Client: The target is a DUF4873 domain-containing protein from Mycobacteriaceae.

Target sequence: MTVDETGVFDGAAELDVAGVRCPVRVRLAGHLNPIDGRYHWQGLAYGTPDELQVGKTAQLWIGNRSAAVRLVEMIPSGQLMLSGVGTPPYDLSYGEASSTEPRDPGHGQR

Starting nanobody, numbered sequentially: QVQLVESGGGLVQAEGSLRLSCLVSGDTIEDGLMGWYRQAPGKQREFVARIAFDGTTNYADSVRGRFTISKDNSKKTLYLQMGSLQPEDTAVYYCRLNSYGRYWGQGTQVTVSS

The two are predicted to dock like this:
């Protein structure tokens, strides 16, 4: 999974919550916050275990990169909202490469 | 609508084996976390096993080594192979899907006689 042309990462990840590894899928995006000069990123996780507790922190792994993340909220549909500050665990440069690929209009459109 | 339908329950003698199935309609199971839970009379529903989208599995300590969870994405079906069954495994077994939403099946009864 790669970042699309708008900088959205959609792909496989792993949440490590207090040493418990949870394979998940995430859809993440972010921006450079001009007030604090740091990158802020957020999004949704799918396929999370029922025992995860909002308000906890975790380590989010994408490949060999990781970053701290907060488990912000379980939204009504059942997806888990995540947020992080600083360098995300995904590669922001993928957005430029994805703009040159053929598009699949049915792909990832949930 | 997403539906989860369990099957394969029944009466079996202690030390016997049983295979449960859970057919999912209305959603793909490829991106989801699927699992089995069980509830014995008078007890809270408890975790049995789960399998993540990438095939990673987890088991409750009480069933590790005796039960095997698996799935077939093309058939939209989750399985639980239960071996070395004991009377304390008697329960209603529920299929669980956590994908873009969170869903339960209606359950299938497993009864292990001594």
């Amino acid at each position: 999974m790669t970042v699309d042309e708008t900088g959205v990462f959609d792909g496989a990840a792993e949440l490590d919550v207090a040493g418990v590894r949870c394979p998940v899928r995430v859809r993440l995006a972010g921006h450079l916050n001009p007030i604090d000069g740091r990158y802020h990123w957020q999004g949704l996780a799918y396929g999370t275990p029922d025992e995860l507790q909002v308000g906890k922190t975790a380590q989010l792994w994408i490949g060999n990169r990781s970053a701290a993340v907060r488990l912000v909220e379980m939204i009504p549909s059942g997806q888990l909202m995540l947020s992080g500050v600083g360098t995300p665990p995904y590669d922001l440069s993928y957005g430029e490469a994805s703009s040159t690929e053929p598009r699949d209009p049915g792909h990832g459109q949930r | 609508q997403v539906q989860l339908v369990e099957s394969g329950g029944g009466l079996v003698q202690a030390e016997g084996s049983l295979r449960l199935s859970c057919l999912v309609s209305g959603d793909t199971i490829e991106d989801g976390l699927m699992g089995w839970y069980r509830q014995a009379p008078g007890k809270q529903r408890e975790f049995v096993a789960r399998i993540a989208f990438d095939g990673t599995t987890n088991y409750a300590d009480s069933v590790r080594g005796r039960f095997t969870i698996s799935k077939d994405n093309s058939k939209k079906t989750l399985y639980l192979q239960m071996g070395s069954l004991q009377p304390e495994d008697t329960a209603v077994y529920y299929c669980r899907l956590n994908s873009y939403g969170r869903y339960w099946g209606q359950g299938t009864q497993v009864t292990v006689s001594s």

Consultant: All structures and binding changes here are computed predictions, not measurements.

Client: The first trial combines two binder mutations in CDR3, S99D and R102E. S99 grazes target Y46 and G47. R102 salt-bridges target D50, hydrogen-bonds to T48 and G78, and lies against M74.

Consultant: The pair is predicted to be strongly deleterious, with no reliable pose. Adding two acids near target D50 probably turns attraction into repulsion.

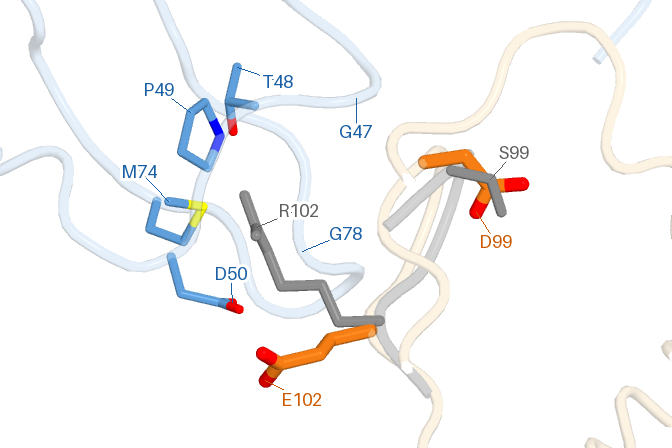
R102E and S99D overlaid on the earlier pose near target T48, D50 and G78, with old side chains gray, new ones orange and target residues blue. In every panel, a dashed line is a polar contact in that particular model; some don't hold up in repeat predictions, and the text doesn't count them.

Client: What about Y100L in CDR3? The tyrosine rests against target Y46, and its backbone hydrogen-bonds to Q79.

Consultant: This is expected to be a stronger binder and becomes the running best. Leucine keeps both contacts, so the ring appears dispensable, though the contacts don't explain the gain.

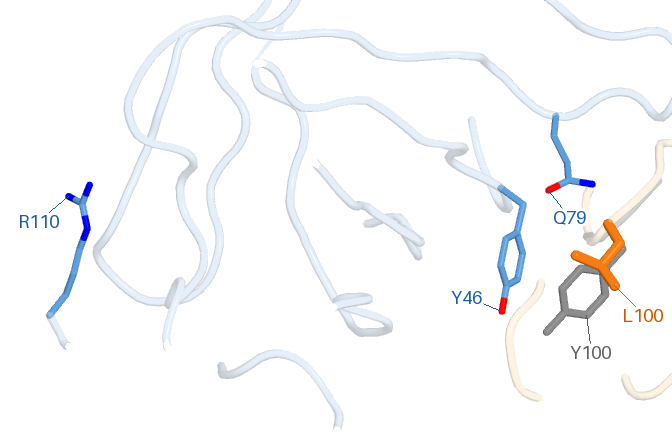
Y100L with target Y46, Q79 and R110.

Client: Next come D54L and N98V. In CDR2, D54 touches target P23; in CDR3, N98 hydrogen-bonds to target D50 and the T48 backbone.

Consultant: Expect a much weaker binder, with no dependable pose. Valine's side chain cannot make those hydrogen bonds, a plausible cause, although D54L may contribute.

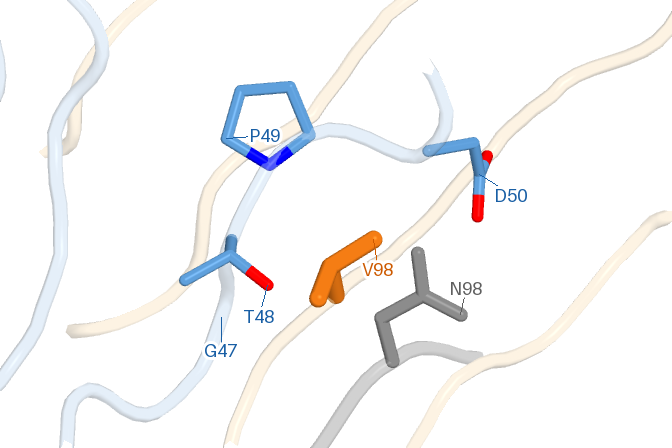
N98V beside target T48 and D50.

Client: And L33S with L100Y? L33, in CDR1, covers target G47 and P49, while L100 contacts target Y46 and Q79.

Consultant: Together they are predicted to be highly deleterious. Tyrosine keeps the contacts at 100, but serine misses P49. Binder Y37 gains a hydrogen bond to target E51, and binder D31 stops nestling against target R25. Lost hydrophobic cover probably adds to the cost of undoing Y100L.

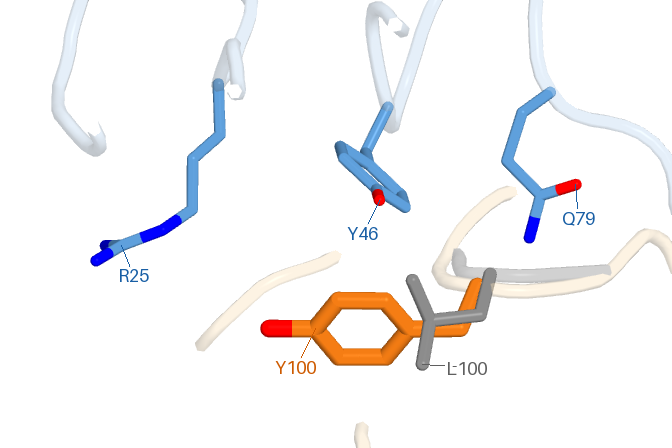
L100Y with target R25, Y46 and Q79.

Client: How about R50A and D54W in CDR2? R50 lies against target P49 and salt-bridges E51; D54 touches target P23.

Consultant: The prediction is a far weaker binder that lacks a credible pose. Alanine cannot supply the salt bridge, and tryptophan may crowd P23.

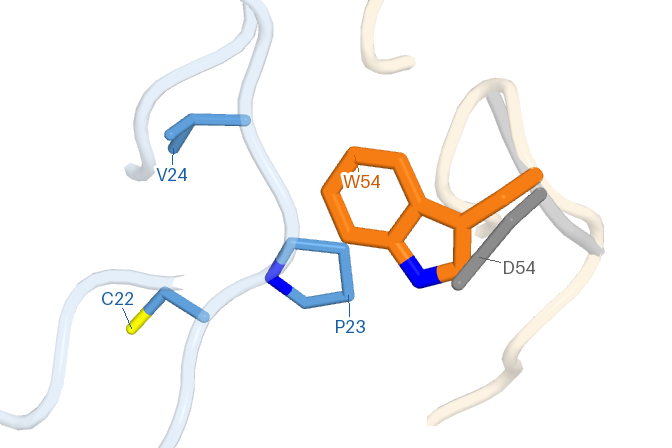
D54W overlaid on the earlier pose near target C22, P23 and V24.

Client: G55D changes a CDR2 glycine with no steady target contact.

Consultant: It is predicted to be neutral and is not kept. Aspartate also stays clear of the target, presumably leaving its charge in solvent.

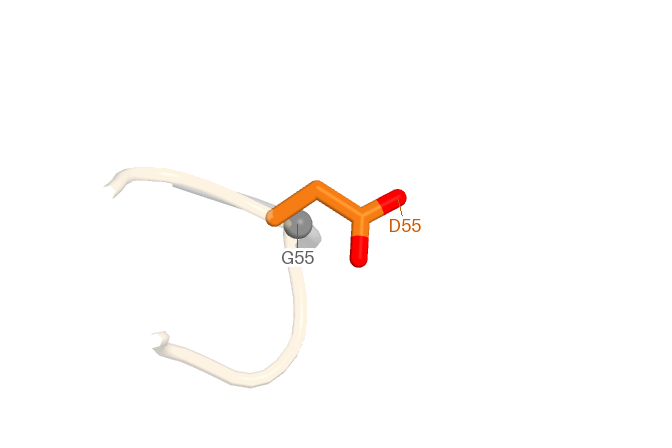
G55D, with no target residue near enough to draw.

Client: What does R50Q do alone, given the arginine's contacts with target P49 and E51?

Consultant: That mutation is predicted to be deleterious. Glutamine only brushes P49 and loses the E51 salt bridge, suggesting that arginine's reach and charge both matter.

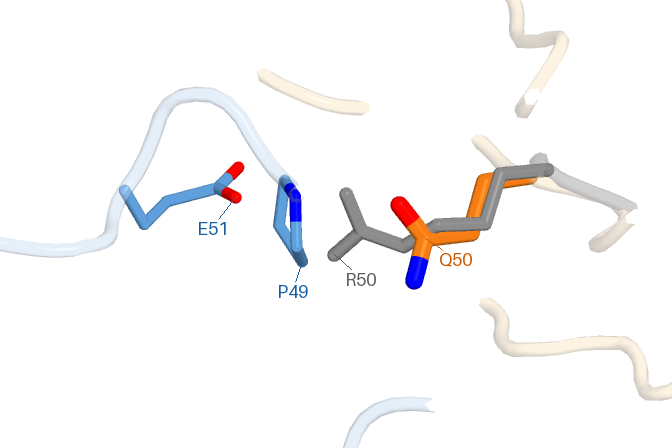
R50Q with target P49 and E51.

Client: Now take L33S with N98S. The leucine covers target G47 and P49; the asparagine bonds to target T48 and D50.

Consultant: A much weaker binder is expected. Both serines touch G47, but they lose the P49 contact and both of N98's hydrogen bonds, probably because they are too short. A new bond from binder Y37 to target E51 doesn't compensate.

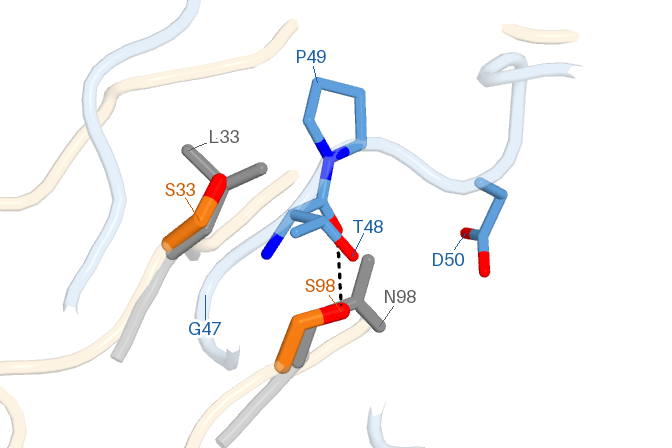
N98S and L33S beside target G47, T48, P49 and D50.

Client: The next trial pairs M34V with D54N. M34, in CDR1, has no steady target contact, and D54 touches target P23.

Consultant: This pair is predicted to be beneficial, and both mutations enter the running best. Valine stays off the target and asparagine still touches P23. Removing a negative charge or adjusting the nanobody's core might help, but the contacts don't reveal which.

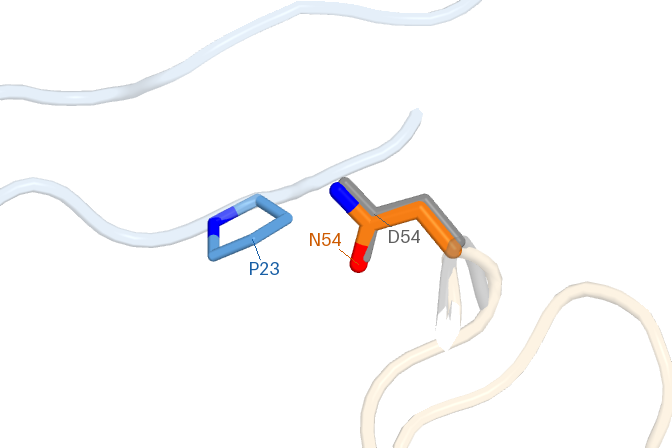
D54N beside target P23.

Client: What of A52N and R96K? A52, in CDR2, sits against target P23; R96, in CDR3, salt-bridges target D50.

Consultant: They are predicted to be severely deleterious. Asparagine still meets P23 and lysine retains the salt bridge, so the contacts offer little explanation. Position 52 may need a small residue, or D50 may prefer arginine's geometry.

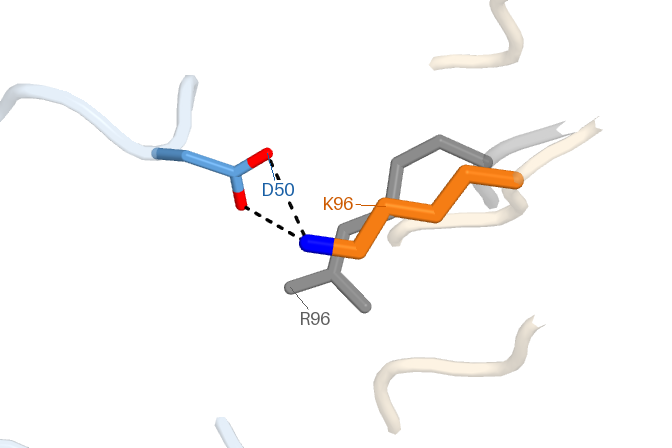
R96K with target D50.

Client: Consider G32A with L100R. G32, in CDR1, makes no steady contact; L100 rests on target Y46 and bonds to Q79 through its backbone.

Consultant: The result is expected to be a stronger binder, so the running best takes both. Arginine lies against target Y46 and Q79, hydrogen-bonds to Y46, and makes a backbone bond to S77. Binder S99 gains a backbone-to-backbone bond with target G47. These polar links may explain the gain, though alanine, still off the target, could steady its loop.

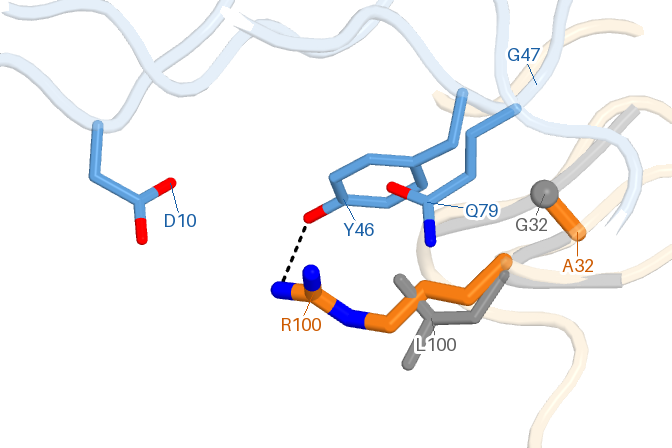
L100R and G32A with target D10, Y46, G47 and Q79.

Client: R96L replaces an arginine that salt-bridges target D50. What happens?

Consultant: Alone, it is predicted to be strongly deleterious, and no trustworthy pose emerges. Leucine cannot pair with the carboxylate, so this salt bridge looks central.

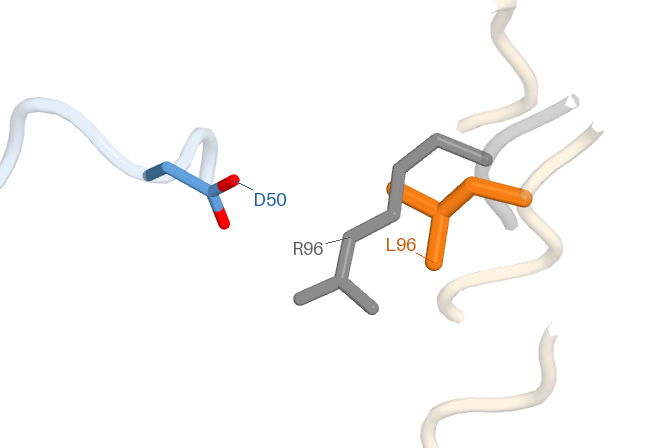
R96L near target D50.

Client: And F53G? This CDR2 ring lies across target A12, P23, V24 and R25.

Consultant: Expect a weaker binder. Glycine makes no steady contact, binder T56 leaves target P23, and binder S99 loses its bond to target G47. Binder D31 gains a salt bridge with target R25, apparently too little to replace the ring's hydrophobic cover.

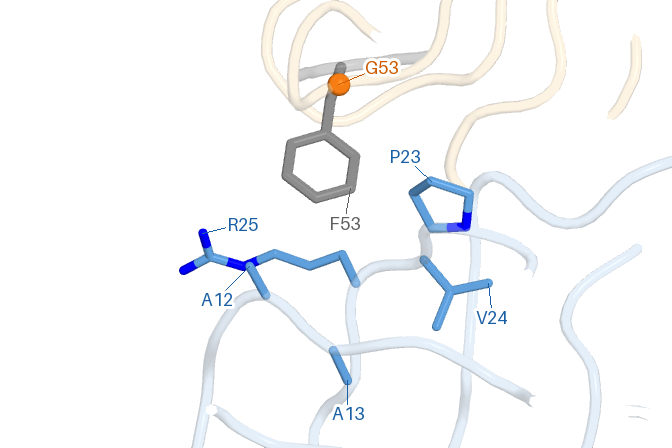
F53G with target A12, P23, V24 and R25.

Client: Then there are N98G and S99I. N98 bonds to target T48 and D50, and the S99 backbone to target G47.

Consultant: The combination is predicted to be very deleterious, leaving the pose uncertain. Glycine lacks the bonding amide, and branched isoleucine might distort the loop.

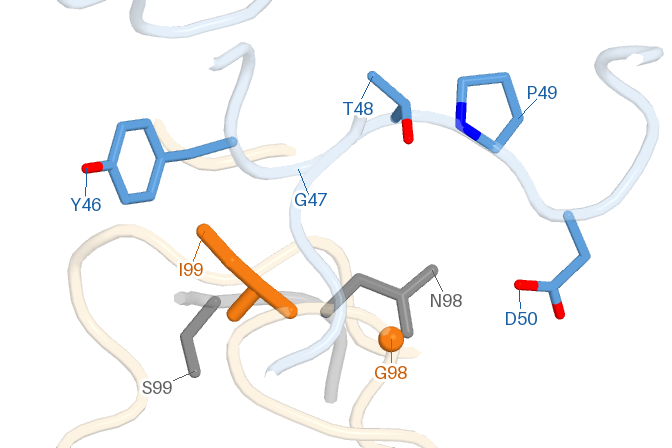
N98G and S99I near target Y46, G47, T48 and D50.

Client: What about N98Y with R102Y? Both original residues engage target T48 and D50, and R102 also reaches M74 and G78.

Consultant: This variant is expected to be a far weaker binder, without a convincing pose. Two bulky rings probably disrupt the polar network while removing a charge that complements D50.

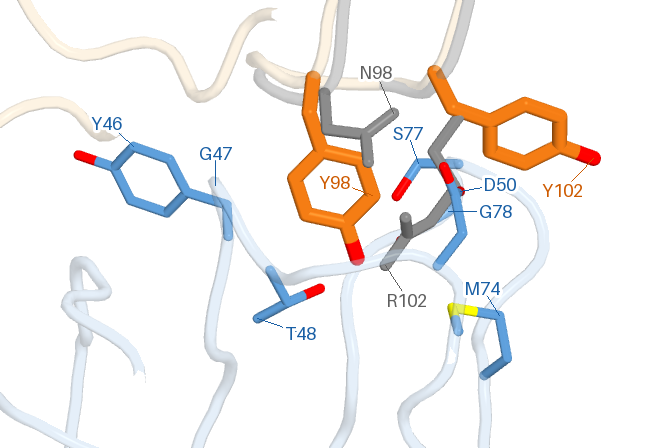
R102Y and N98Y overlaid on the earlier pose near target T48, D50, M74 and G78.

Client: How do V34M and R100I fare? V34 has no steady contact, while R100 bonds to target Y46 and S77 and touches Q79.

Consultant: They are predicted to be strongly deleterious. Methionine stays off the target. Isoleucine touches Y46 and Q79 but loses both hydrogen bonds, and binder S99 loses its bond to target G47. Those losses likely matter, though restoring methionine may also cost something.

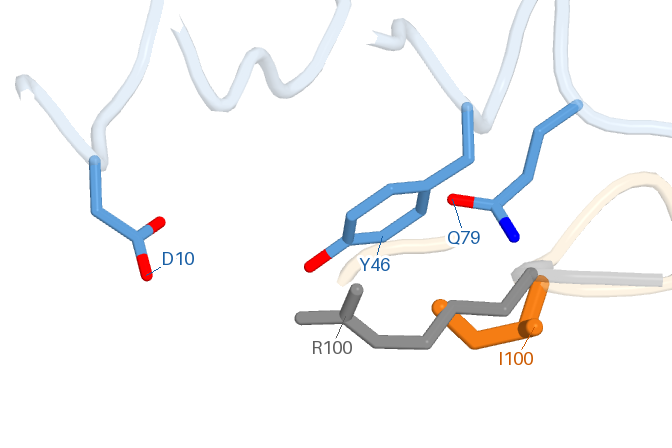
R100I with target D10, Y46 and Q79.

Client: Suppose R100I comes with T56W instead. R100 bonds to target Y46 and S77; T56, in CDR2, touches target P23.

Consultant: A weaker binder is expected. Tryptophan spreads across target E14, R21 and P23, but the same three hydrogen bonds disappear. The added surface seemingly cannot offset them, though tryptophan's own effect is not isolated.

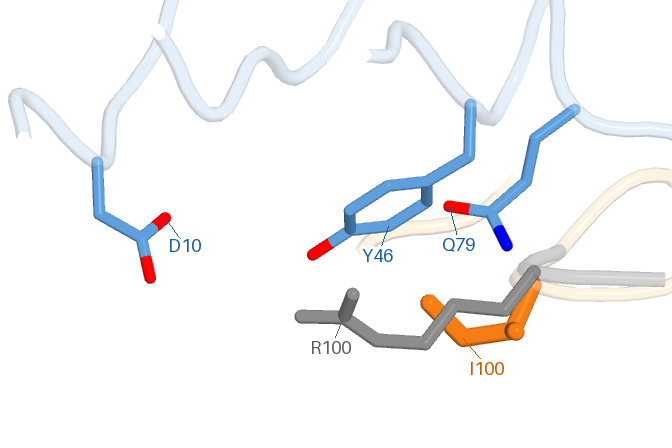
R100I beside target D10, Y46 and Q79.

Client: And S99G, where serine's backbone bonds to target G47?

Consultant: The mutation is predicted to be neutral and is not adopted. Glycine loses that bond and just skims target Y46, G47 and Q79, suggesting the bond contributes little by itself.

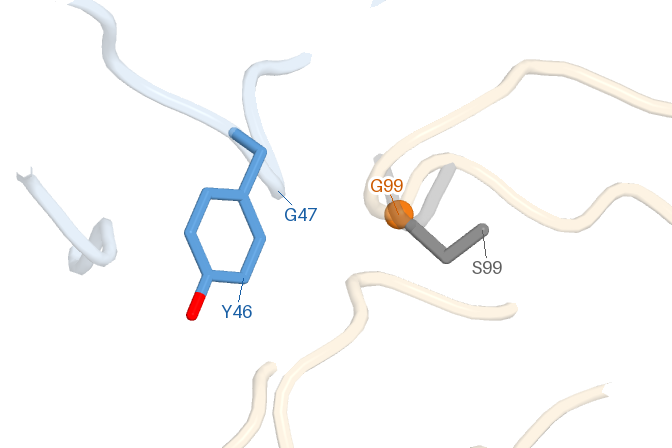
S99G with target Y46 and G47.

Client: Which design is best overall?

Consultant: The one carrying G32A, M34V, D54N and Y100R relative to the start. It is expected to be a much stronger binder, with a confidently modelled interface.

Its sequence: QVQLVESGGGLVQAEGSLRLSCLVSGDTIEDALVGWYRQAPGKQREFVARIAFNGTTNYADSVRGRFTISKDNSKKTLYLQMGSLQPEDTAVYYCRLNSRGRYWGQGTQVTVSS

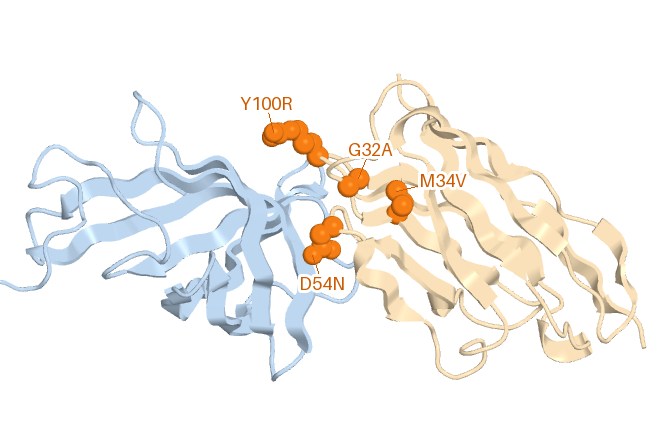
The final complex, target pale blue and binder pale orange, with side chains that differ from the start as orange spheres.

Client: So what does this target want from a binder?

Consultant: The predictions favor positive and polar partners for its loop from G47 to E51. Binder R96 and R102 pair with target D50, supported by hydrogen bonds from binder Y37 and N98, while binder R50 pairs with target E51.

They also favor hydrophobic cover: binder L33 over target G47 and P49, and binder F53 across target A12 and P23 to R25. The best design has a small alanine at 52 and an uncharged asparagine at 54, both against target P23. At 100, it uses arginine to combine close contact with hydrogen bonding at target Y46, alongside binder A32 and V34, whose separate contributions are unresolved.

Binder position 55 tolerates aspartate, and 99 tolerates glycine. The predictions argue against removing the salt-bridging arginines, adding acids near target D50, or shrinking binder L33 or F53. Replacing binder N98 or putting isoleucine at 100 also looks unfavorable, although those mutations appear only in pairs.